# Fitting an antibody to a nucleotidyltransferase domain

How does a binder grip a surface where charged side chains, exposed backbone and hydrophobic patches lie side by side? Covering the hydrophobic parts is usually favorable, but each polar group that loses its water needs a new partner. This is the problem posed by a site on a polymerase beta nucleotidyltransferase domain-containing protein from Campylobacterales.

The target sequence: MSESTIIDTLKQIKERYHLPELYLFGSYAKHTNHAKSDIDVAVKLEKTDAFLLIRVMQEIQERLNVKVDLVQLRDRMNPYLKKTILEEGIRV

The starting antibody Fv: VH: QVQLVQSGAEVKKPGASVKVSCKAFGYGSNLRRIHWVRQAPGQGLEWVGWILLITGETNYAQKFQGRVTMTRDTSISTAYMELSRLRSDDTAVYYCARRTASLSLGQFRAYWGQGTMVTVSS VL: DIQMTQSPSSVSASVGDRVTIACRASQSIYAFLNWYQQRPGKAPQLLIYAASSLVSGVPSRFSGSGSGTDFTLTINSLQPEDFATYYCQQMDGYPRTFGGGTKLEIK

Structure prediction before any mutation:
């Protein structure tokens, strides 16, 4: 699975669910052990919606056949993690 | 597992250009920014800029704007930094570096290349 | 540009000593500060991120503290392998900027 396929799939998911912002960040590992996700994704929502978060995470995992850690970008979250997502991630 | 390997030392005359390479190893290398940091002999560290390999997007320190060009080749996961119109005070070790984060492991790490010595002398 | 001022520029200490290195930012950088160790002839290595968080595998004798403009790296019970130069780096804005470094010499 190519790196461009990951980006293109995330763009499609962002559009499908009308997500304001979606970021790919963190480590990427193929053929991982079960304790480590294959990709880390951050999503900004207009309002917190646990069902939407689960659906987004599940669709990413199904379409890419990878384990995903999904975090919601919030105004009140760990500031270093937020800065890492915004400045070291890829906004799709 | 994550490793950055840089091209060899360069000796240049003032007014020339130098192009340093940094090959990144490991899955997902094209999804990361490669930062360039230089260190003149006996001096501190100076950030030059970064390039995001998959998009080619760059961010340069204002001091180098107009003289630095960062490029990449995603097929070999390699970043390049070219510095033009060299002067003696560009003599430095040039490092490439990248950061990784893992939510599942709760880890942030930094990886550095071995450095490339660029000597500018008449 | 955010200027980072480190002090002292050098320090001599004995094995077993406690060493403290200071870093001051020209404006608040919140907790967005890294500490690096650089041994002679080697690339820098990240010791501490987010002012106080140790990188996995870094010995617990290293600690970081501070927020805003004033930051401290502390080495408790100095070991011979700690002979190196230490740099702080702000991560709040671009360009990324480093302190001038502190050379730690073992007596």
């Amino acid at each position: 699975m190519s790196e461009s396929t990951i980006i293109d799939t995330l763009k499609q998911i962002k559009e499908r669910y009308h997500l304001p912002e979606l970021y790919l960040f963190g480590s990427y590992a193929k053929h991982t052990n079960h304790a480590k996700s294959d990709i880390d994704v951050a999503v900004k929502l207009e309002k917190t919606d646990a069902f939407l978060l689960i659906r987004v995470m599940q669709e990413i995992q199904e379409r890419l056949n990878v384990k995903v850690d999904l975090v919601q970008l919030r105004d009140r979250m760990n500031p270093y993690l937020k800065k890492t997502i915004l400045e070291e991630g890829i906004r799709v | 597992q994550v490793q950055l390997v840089q091209s060899g030392a360069e000796v240049k005359k003032p007014g020339a250009s130098v192009k340093v390479s940094c090959k990144a190893f490991g899955y997902g290398s094209n999804l990361r920014r490669i930062h360039w940091v230089r260190q003149a002999p006996g001096q501190g560290l100076e950030w030059v800029g970064w390039i995001l390999l998959i998009t080619g997007e760059t961010n340069y320190a204002q001091k180098f704007q107009g003289r630095v060009t960062m490029t990449r080749d995603t097929s070999i996961s390699t970043a390049y930094m070219e510095l033009s119109r060299l002067r003696s005070d560009d003599t430095a070790v040039y490092y490439c570096a990248r950061r990784t984060a893992s939510l599942s492991l709760g880890q942030f790490r930094a990886y550095w290349g071995q450095g490339t010595m660029v000597t500018v002398s008449s | 540009d955010i200027q980072m001022t480190q002090s002292p520029s050098s320090v001599s200490a004995s094995v077993g000593d406690r060493v403290t290195i200071a870093c001051r930012a020209s404006q608040s950088i919140y907790a967005f500060l890294n500490w690096y160790q650089q041994r002679p002839g080697k690339a820098p290595q990240l010791l501490i991120y987010a002012a106080s968080s140790l990188v996995s595998g870094v010995p617990s004798r290293f600690s970081g503290s501070g927020s805003g403009t004033d930051f401290t790296l502390t080495i408790n019970s100095l070991q011979p392998e700690d002979f190196a130069t230490y740099y702080c780096q702000q991560m709040d804005g671009y360009p990324r900027t480093f302190g001038g470094g502190t050379k730690l010499e073992i007596k």

All structures and outcomes here come from a predictive model rather than from measurement, so real binding may differ.

Binder residues carry the prefix VH or VL, and residues without one belong to the target. Numbering runs sequentially along each chain and follows no antibody scheme. Each candidate is compared with the incumbent, the best design so far.

## VH S102->N

Q: VH S102, in CDR-H3, only grazes the target's S27 and D40. Is the binder improved by asparagine here?

A: It appears not; predicted binding is about the same, and the starting design remains the incumbent. The asparagine forms a hydrogen bond to S27, and VH S104 gains one to D69. These may merely replace bonds to water.

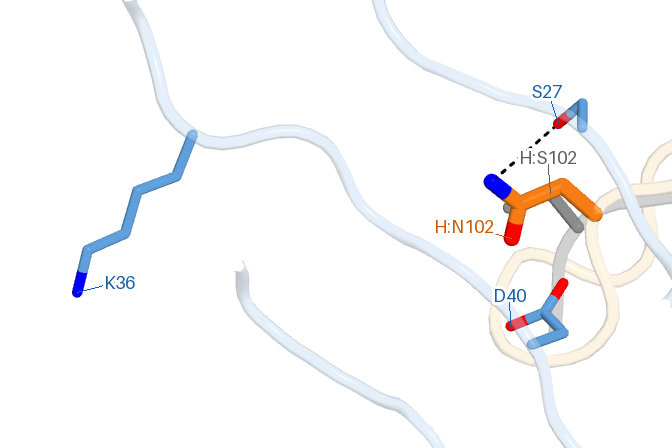
VH S102->N, with the old side chain in gray, the new one in orange, and target residues S27, K36 and D40 in blue. Here and below, any dashes link polar atoms that lie close in one sampled model; the text follows the consensus of the predictions, so the two can differ.

## VL Y49->S

Q: The framework residue VL Y49 rests against Y80. Could serine weaken the interaction?

A: Unlikely; it is expected to stay similar, so the incumbent stands. Serine hardly reaches Y80, and VH L103 loses contact with D69. Other binder residues also cover Y80, which may make this ring dispensable.

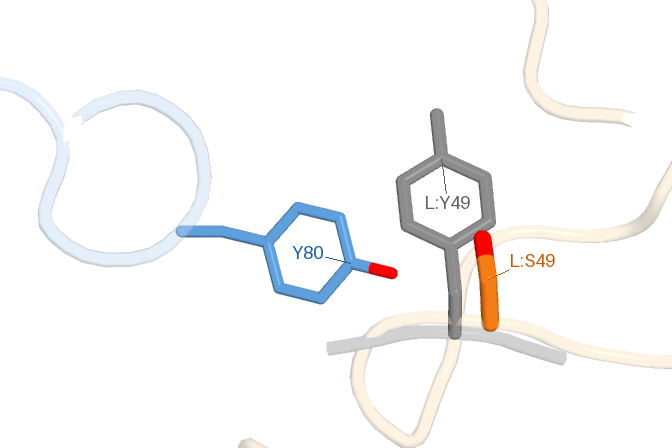
VL Y49->S beside target residue Y80.

## VH L31->V

Q: VH L31, in CDR-H1, nestles among E3, I7, L24, Y28 and I90. Could you say whether the binder attaches better with valine?

A: No, it is predicted to attach less well, and leucine stays. Valine keeps E3, L24 and I90 but loses I7 and Y28. Hydrogen bonds from VH N30 to E3 and VH R99 to Y80 also disappear. One carbon shorter, valine probably underfills this largely hydrophobic pocket.

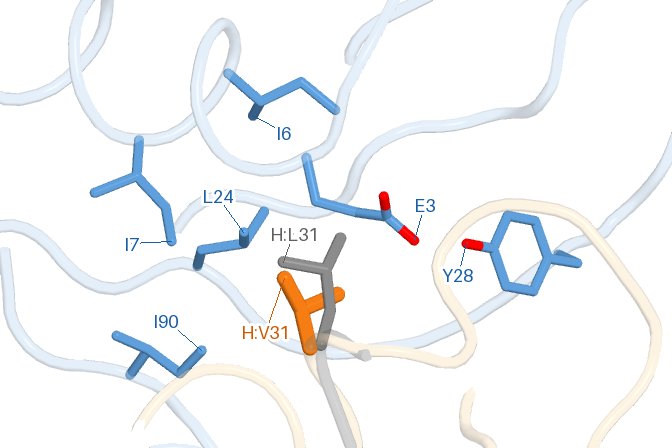
VH L31->V among target residues E3, I7, L24, Y28 and I90.

## VH L105->F

Q: VH L105, in CDR-H3, lies against K36. Is binding worse or better with phenylalanine?

A: Neither; modelled binding is essentially unchanged, and the mutation is set aside. The ring finds no lasting contact, while VH S104 gains a hydrogen bond to D69. Touching the flexible lysine seems to be worth little.

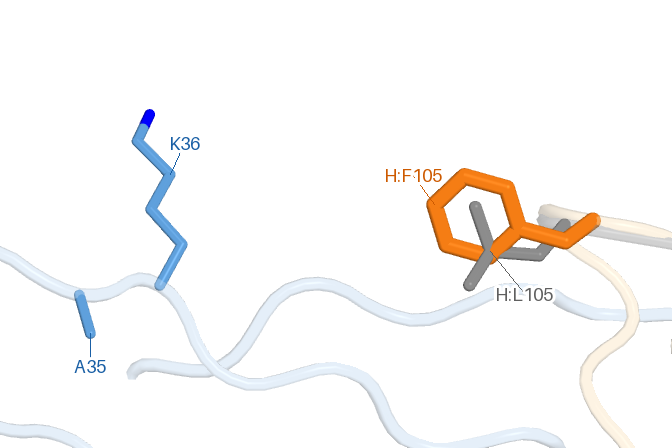
VH L105->F with target residues A35 and K36.

## VH L52->D

Q: VH L52, in CDR-H2, sits against I90. Is the binder improved by aspartate?

A: It appears not; predicted binding worsens sharply, and the incumbent stands. The candidate cannot be placed reliably on the target, so its contacts are unknown. A likely cause is the cost of pulling a carboxylate out of water to face a hydrocarbon side chain.

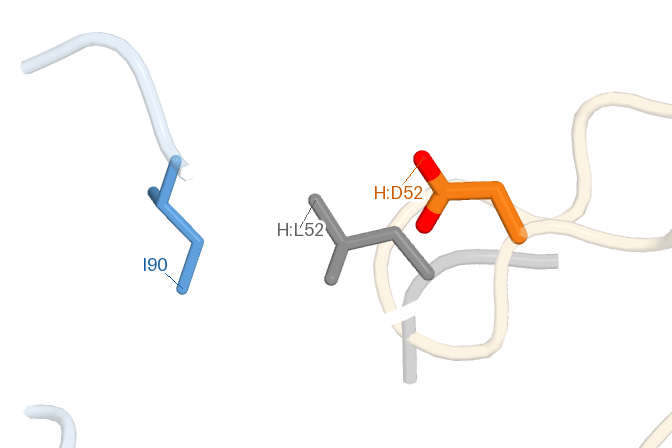
VH L52->D with target residue I90.

## VH R33->N

Q: VH R33, in CDR-H1, hydrogen-bonds to the backbone of E87, E88 and G89 and leans on E88. Could asparagine weaken the interaction?

A: Yes, it is predicted to weaken it greatly, so arginine stays. No dependable bound arrangement emerges. These target residues lie where a helix ends, a place that typically exposes carbonyl oxygens. Arginine's long, positive side chain can bridge several, which short, neutral asparagine probably cannot.

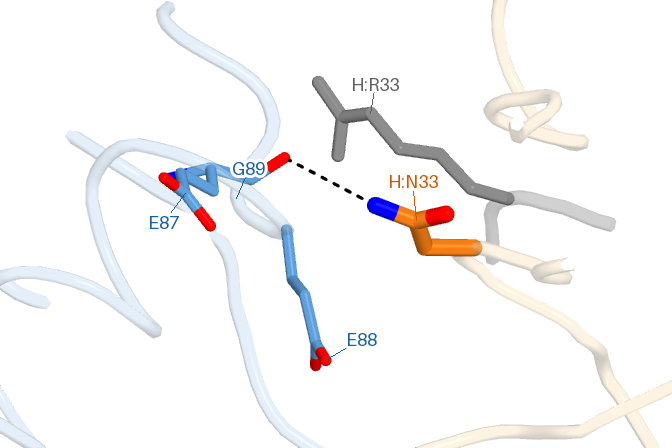
VH R33->N with target residues E87, E88 and G89.

## VH L105->I

Q: In the incumbent's CDR-H3, VH L105 still touches K36. Would you say the binder attaches better with isoleucine?

A: No, it is expected to attach about as before, and leucine remains. Isoleucine has no stable target contact, while VH R32 gains a hydrogen bond to the S27 backbone. As with phenylalanine, losing K36 appears to cost little.

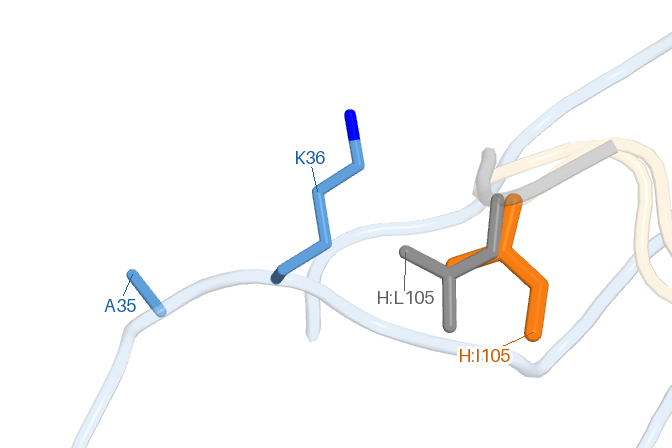
VH L105->I with target residues A35 and K36.

## VH R99->P

Q: VH R99, in CDR-H3, hydrogen-bonds to Y80 and lies against E88, forming a salt bridge. Is binding worse or better with proline?

A: Neither, in the prediction, so the incumbent stands. Proline gives up both bonds and only brushes E88. However, VH H35 now hydrogen-bonds to E88 and VL N34 to Y80, so these neighbors may compensate.

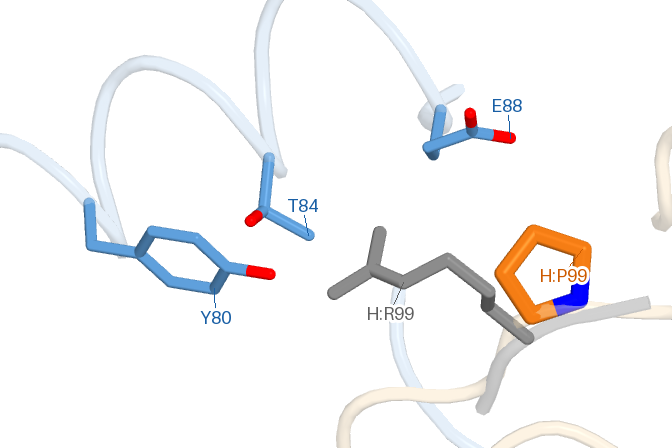
VH R99->P with target residues Y80, T84 and E88.

## VH S104->R

Q: VH S104, in CDR-H3, uses its backbone to hydrogen-bond to D69. Is the binder improved by arginine?

A: It appears not; computed binding hardly changes, and serine stays. A salt bridge to D38 replaces the bond to D69, plausibly an even trade.

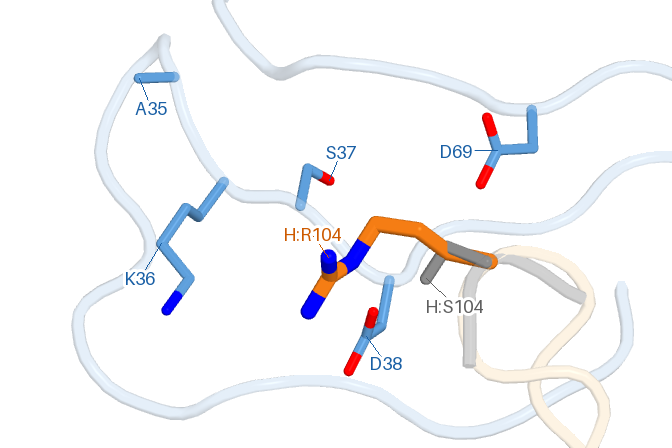
VH S104->R with target residues K36, S37, D38 and D69.

## VH S29->H

Q: The backbone of VH S29, in CDR-H1, hydrogen-bonds to E3. Could histidine weaken the interaction?

A: Yes, the prediction is weaker binding, and the mutation is dropped. Histidine scarcely meets E3. VH N30 also loses its backbone bond to E3, and VH R33 its bond to the E87 backbone. The bulkier ring may shift the loop, which is how a side chain can disturb bonds made by the backbone.

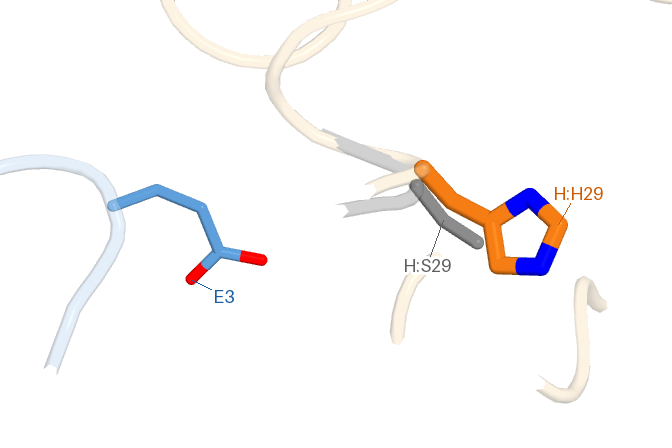
VH S29->H beside target residue E3.

## VH N30->Y

Q: VH N30, in CDR-H1, lies against E3 and hydrogen-bonds to it through both backbone and side chain. Could you say whether the binder attaches better with tyrosine?

A: No, it is predicted to attach far less well, so asparagine stays. The modelled complex is too uncertain to show contacts. The large ring probably cannot reproduce the compact amide's hold on E3 and may crowd the loop.

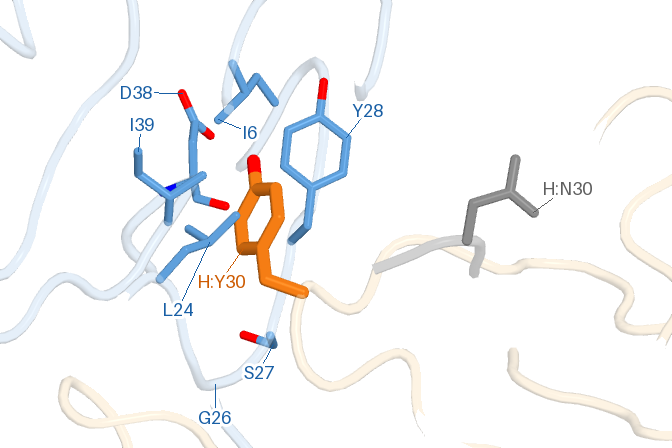
VH N30->Y laid onto the incumbent's pose, with target residues including I6, L24, G26, S27 and Y28.

## VH A101->S

Q: VH A101, in CDR-H3, shares a backbone-to-backbone hydrogen bond with S27. Is binding worse or better with serine?

A: Neither; predicted binding is similar, and alanine remains. The bond survives, presumably because either small side chain permits the same backbone shape. VH R33 loses its bond to the E87 backbone without evident cost.

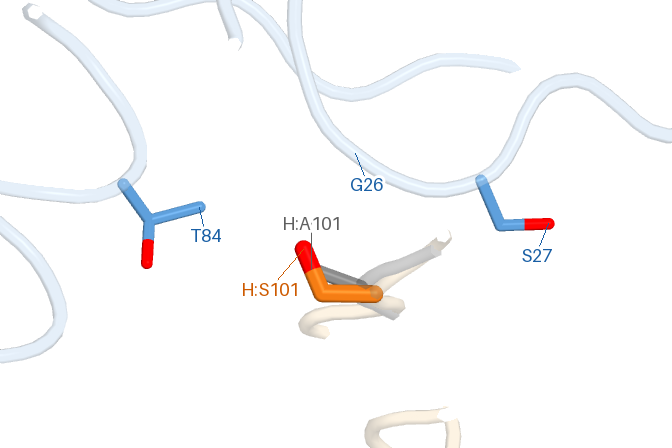
VH A101->S with target residues G26, S27 and T84.

## VH G28->I

Q: VH G28, in CDR-H1, makes only glancing contact with E3 and Y28. Is the binder improved by isoleucine?

A: It appears not; modelled binding worsens, and glycine stays. Isoleucine presses against E3, I6 and Y28, while VH I54 loses contact with E3. The contacts alone do not explain the result. The loop may need a backbone shape that glycine adopts more easily.

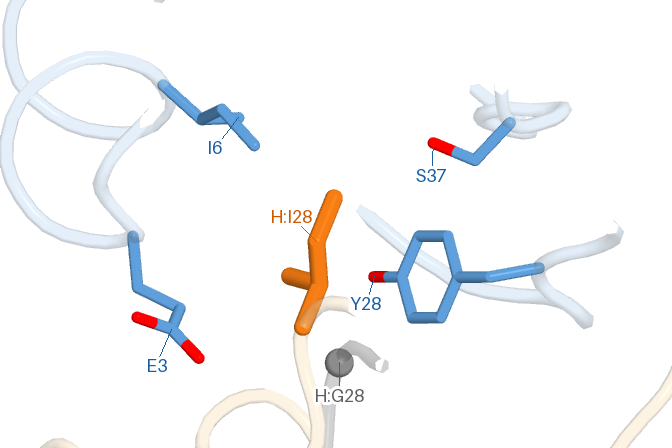
VH G28->I with target residues E3, I6, Y28 and S37.

## VL F32->L

Q: VL F32, in CDR-L1, covers P79, Y80 and K83 on a target helix. Could leucine weaken the interaction?

A: Unlikely; it is predicted to strengthen it, and this candidate becomes the incumbent. Leucine keeps the same partners. Elsewhere, VH H35 gains a hydrogen bond to E88, VL N34 gains one to Y80, and VH F108 reaches L81. A smaller hydrophobic side chain may let the helix settle more snugly against both chains.

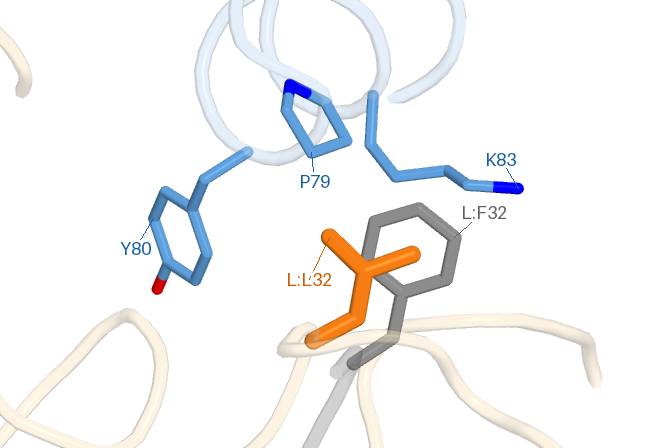
VL F32->L with target residues P79, Y80 and K83.

## VL D92->Y

Q: VL D92, in CDR-L3, holds K83 through a salt bridge and a backbone hydrogen bond. Would you say the binder attaches better with tyrosine?

A: No, it is expected to attach about as before, so aspartate stays. The salt bridge goes, the backbone bond remains, and the VH S104 backbone picks up a bond to D69. The charge pair may add little, as is common where water competes.

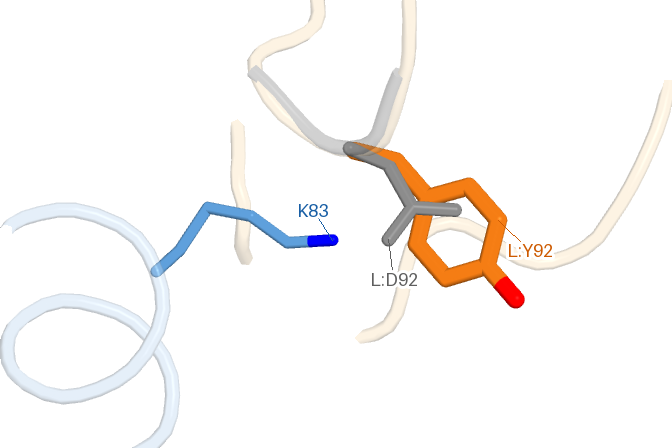
VL D92->Y beside target residue K83.

## VL Y94->F

Q: VL Y94, in CDR-L3, only skims E87 and E88. Is binding worse or better with phenylalanine?

A: Better, by prediction, and the mutation joins VL F32->L in the incumbent. The ring now lies against E87, as does VH R33, while VH Y27 loses contact with K30. Without a hydroxyl to accommodate, the ring may approach the glutamate's carbon atoms more easily.

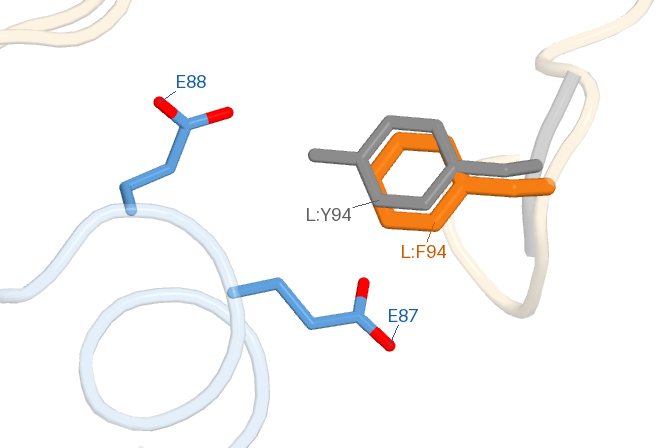
VL Y94->F with target residues E87 and E88.

## VH R32->H

Q: In the current incumbent, VH R32 of CDR-H1 hydrogen-bonds to the G26 backbone. Is the binder improved by histidine?

A: It appears so; predicted binding strengthens, and the mutation is carried forward. Histidine gives up that bond and rests against Y28. A compact ring may suit this aromatic neighbor, and it has less flexibility to lose on binding than arginine.

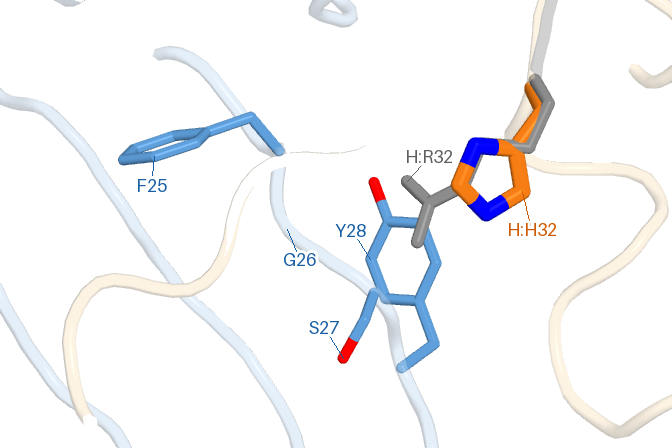
VH R32->H with target residues F25, G26, S27 and Y28.

## VH F108->V

Q: VH F108, in CDR-H3, now contacts Y80, L81 and T84. Could valine weaken the interaction?

A: Yes, it is expected to, and phenylalanine stays. Valine keeps only a faint touch on Y80. Contacts from VH R33 to E87 and VL N34 to Y80 are lost too, along with the VH A101 backbone bond to S27. Valine probably leaves a gap that loosens the surrounding interface.

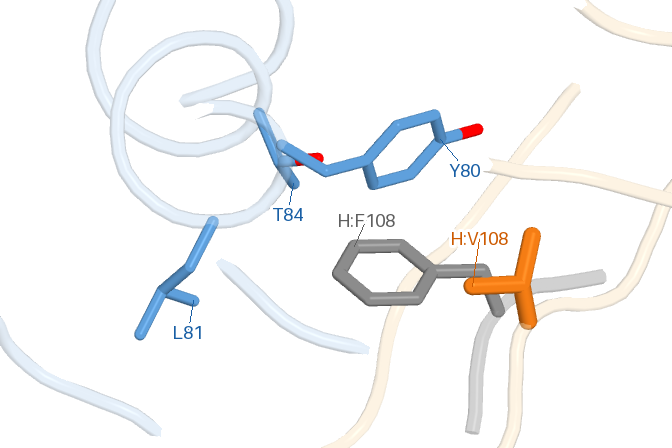
VH F108->V with target residues Y80, L81 and T84.

## The design with VL F32->L, VL Y94->F and VH R32->H

The best design overall carries these three mutations and is predicted to bind far better than the start.

Its sequence: VH: QVQLVQSGAEVKKPGASVKVSCKAFGYGSNLHRIHWVRQAPGQGLEWVGWILLITGETNYAQKFQGRVTMTRDTSISTAYMELSRLRSDDTAVYYCARRTASLSLGQFRAYWGQGTMVTVSS VL: DIQMTQSPSSVSASVGDRVTIACRASQSIYALLNWYQQRPGKAPQLLIYAASSLVSGVPSRFSGSGSGTDFTLTINSLQPEDFATYYCQQMDGFPRTFGGGTKLEIK

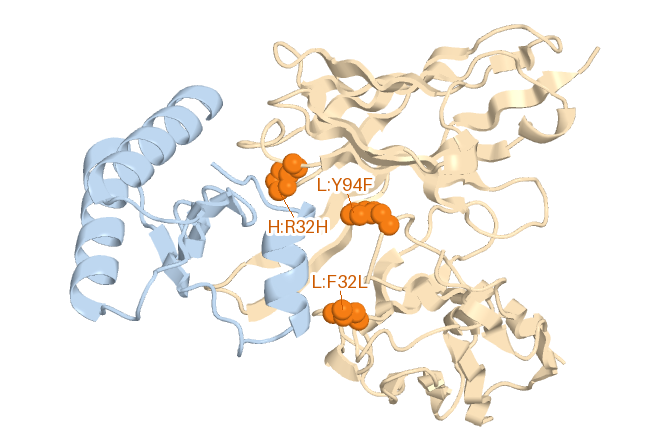
The whole final complex, with the target in pale blue, the binder in pale orange, and side chains that differ from the start as orange spheres.

## What this target wants from a binder

The predictions favor hydrophobic side chains of well-matched size: VH L31 in the pocket lined by I7, L24, Y28 and I90, VH L52 against I90, and VH F108 across Y80, L81 and T84. Nearby, they prefer leucine to phenylalanine at VL 32, phenylalanine to tyrosine at VL 94, and histidine to arginine at VH 32.

Among polar contacts, they favor VH R33 at the backbone of E87 to G89, and the small residues VH G28, VH S29 and VH N30 around E3. The salt bridges from VH R99 and VL D92 each appear replaceable, and the substitutions tried at VH 101, 102, 104 and 105 and at VL 49 make little difference. VH L103 is in broad contact with the target, but no candidate tests it.

The predictions argue most strongly against a negative charge at VH 52, a short side chain at VH 33 and a large ring at VH 30. They also disfavor adding bulk at VH 28 or VH 29 and shrinking VH L31 or VH F108.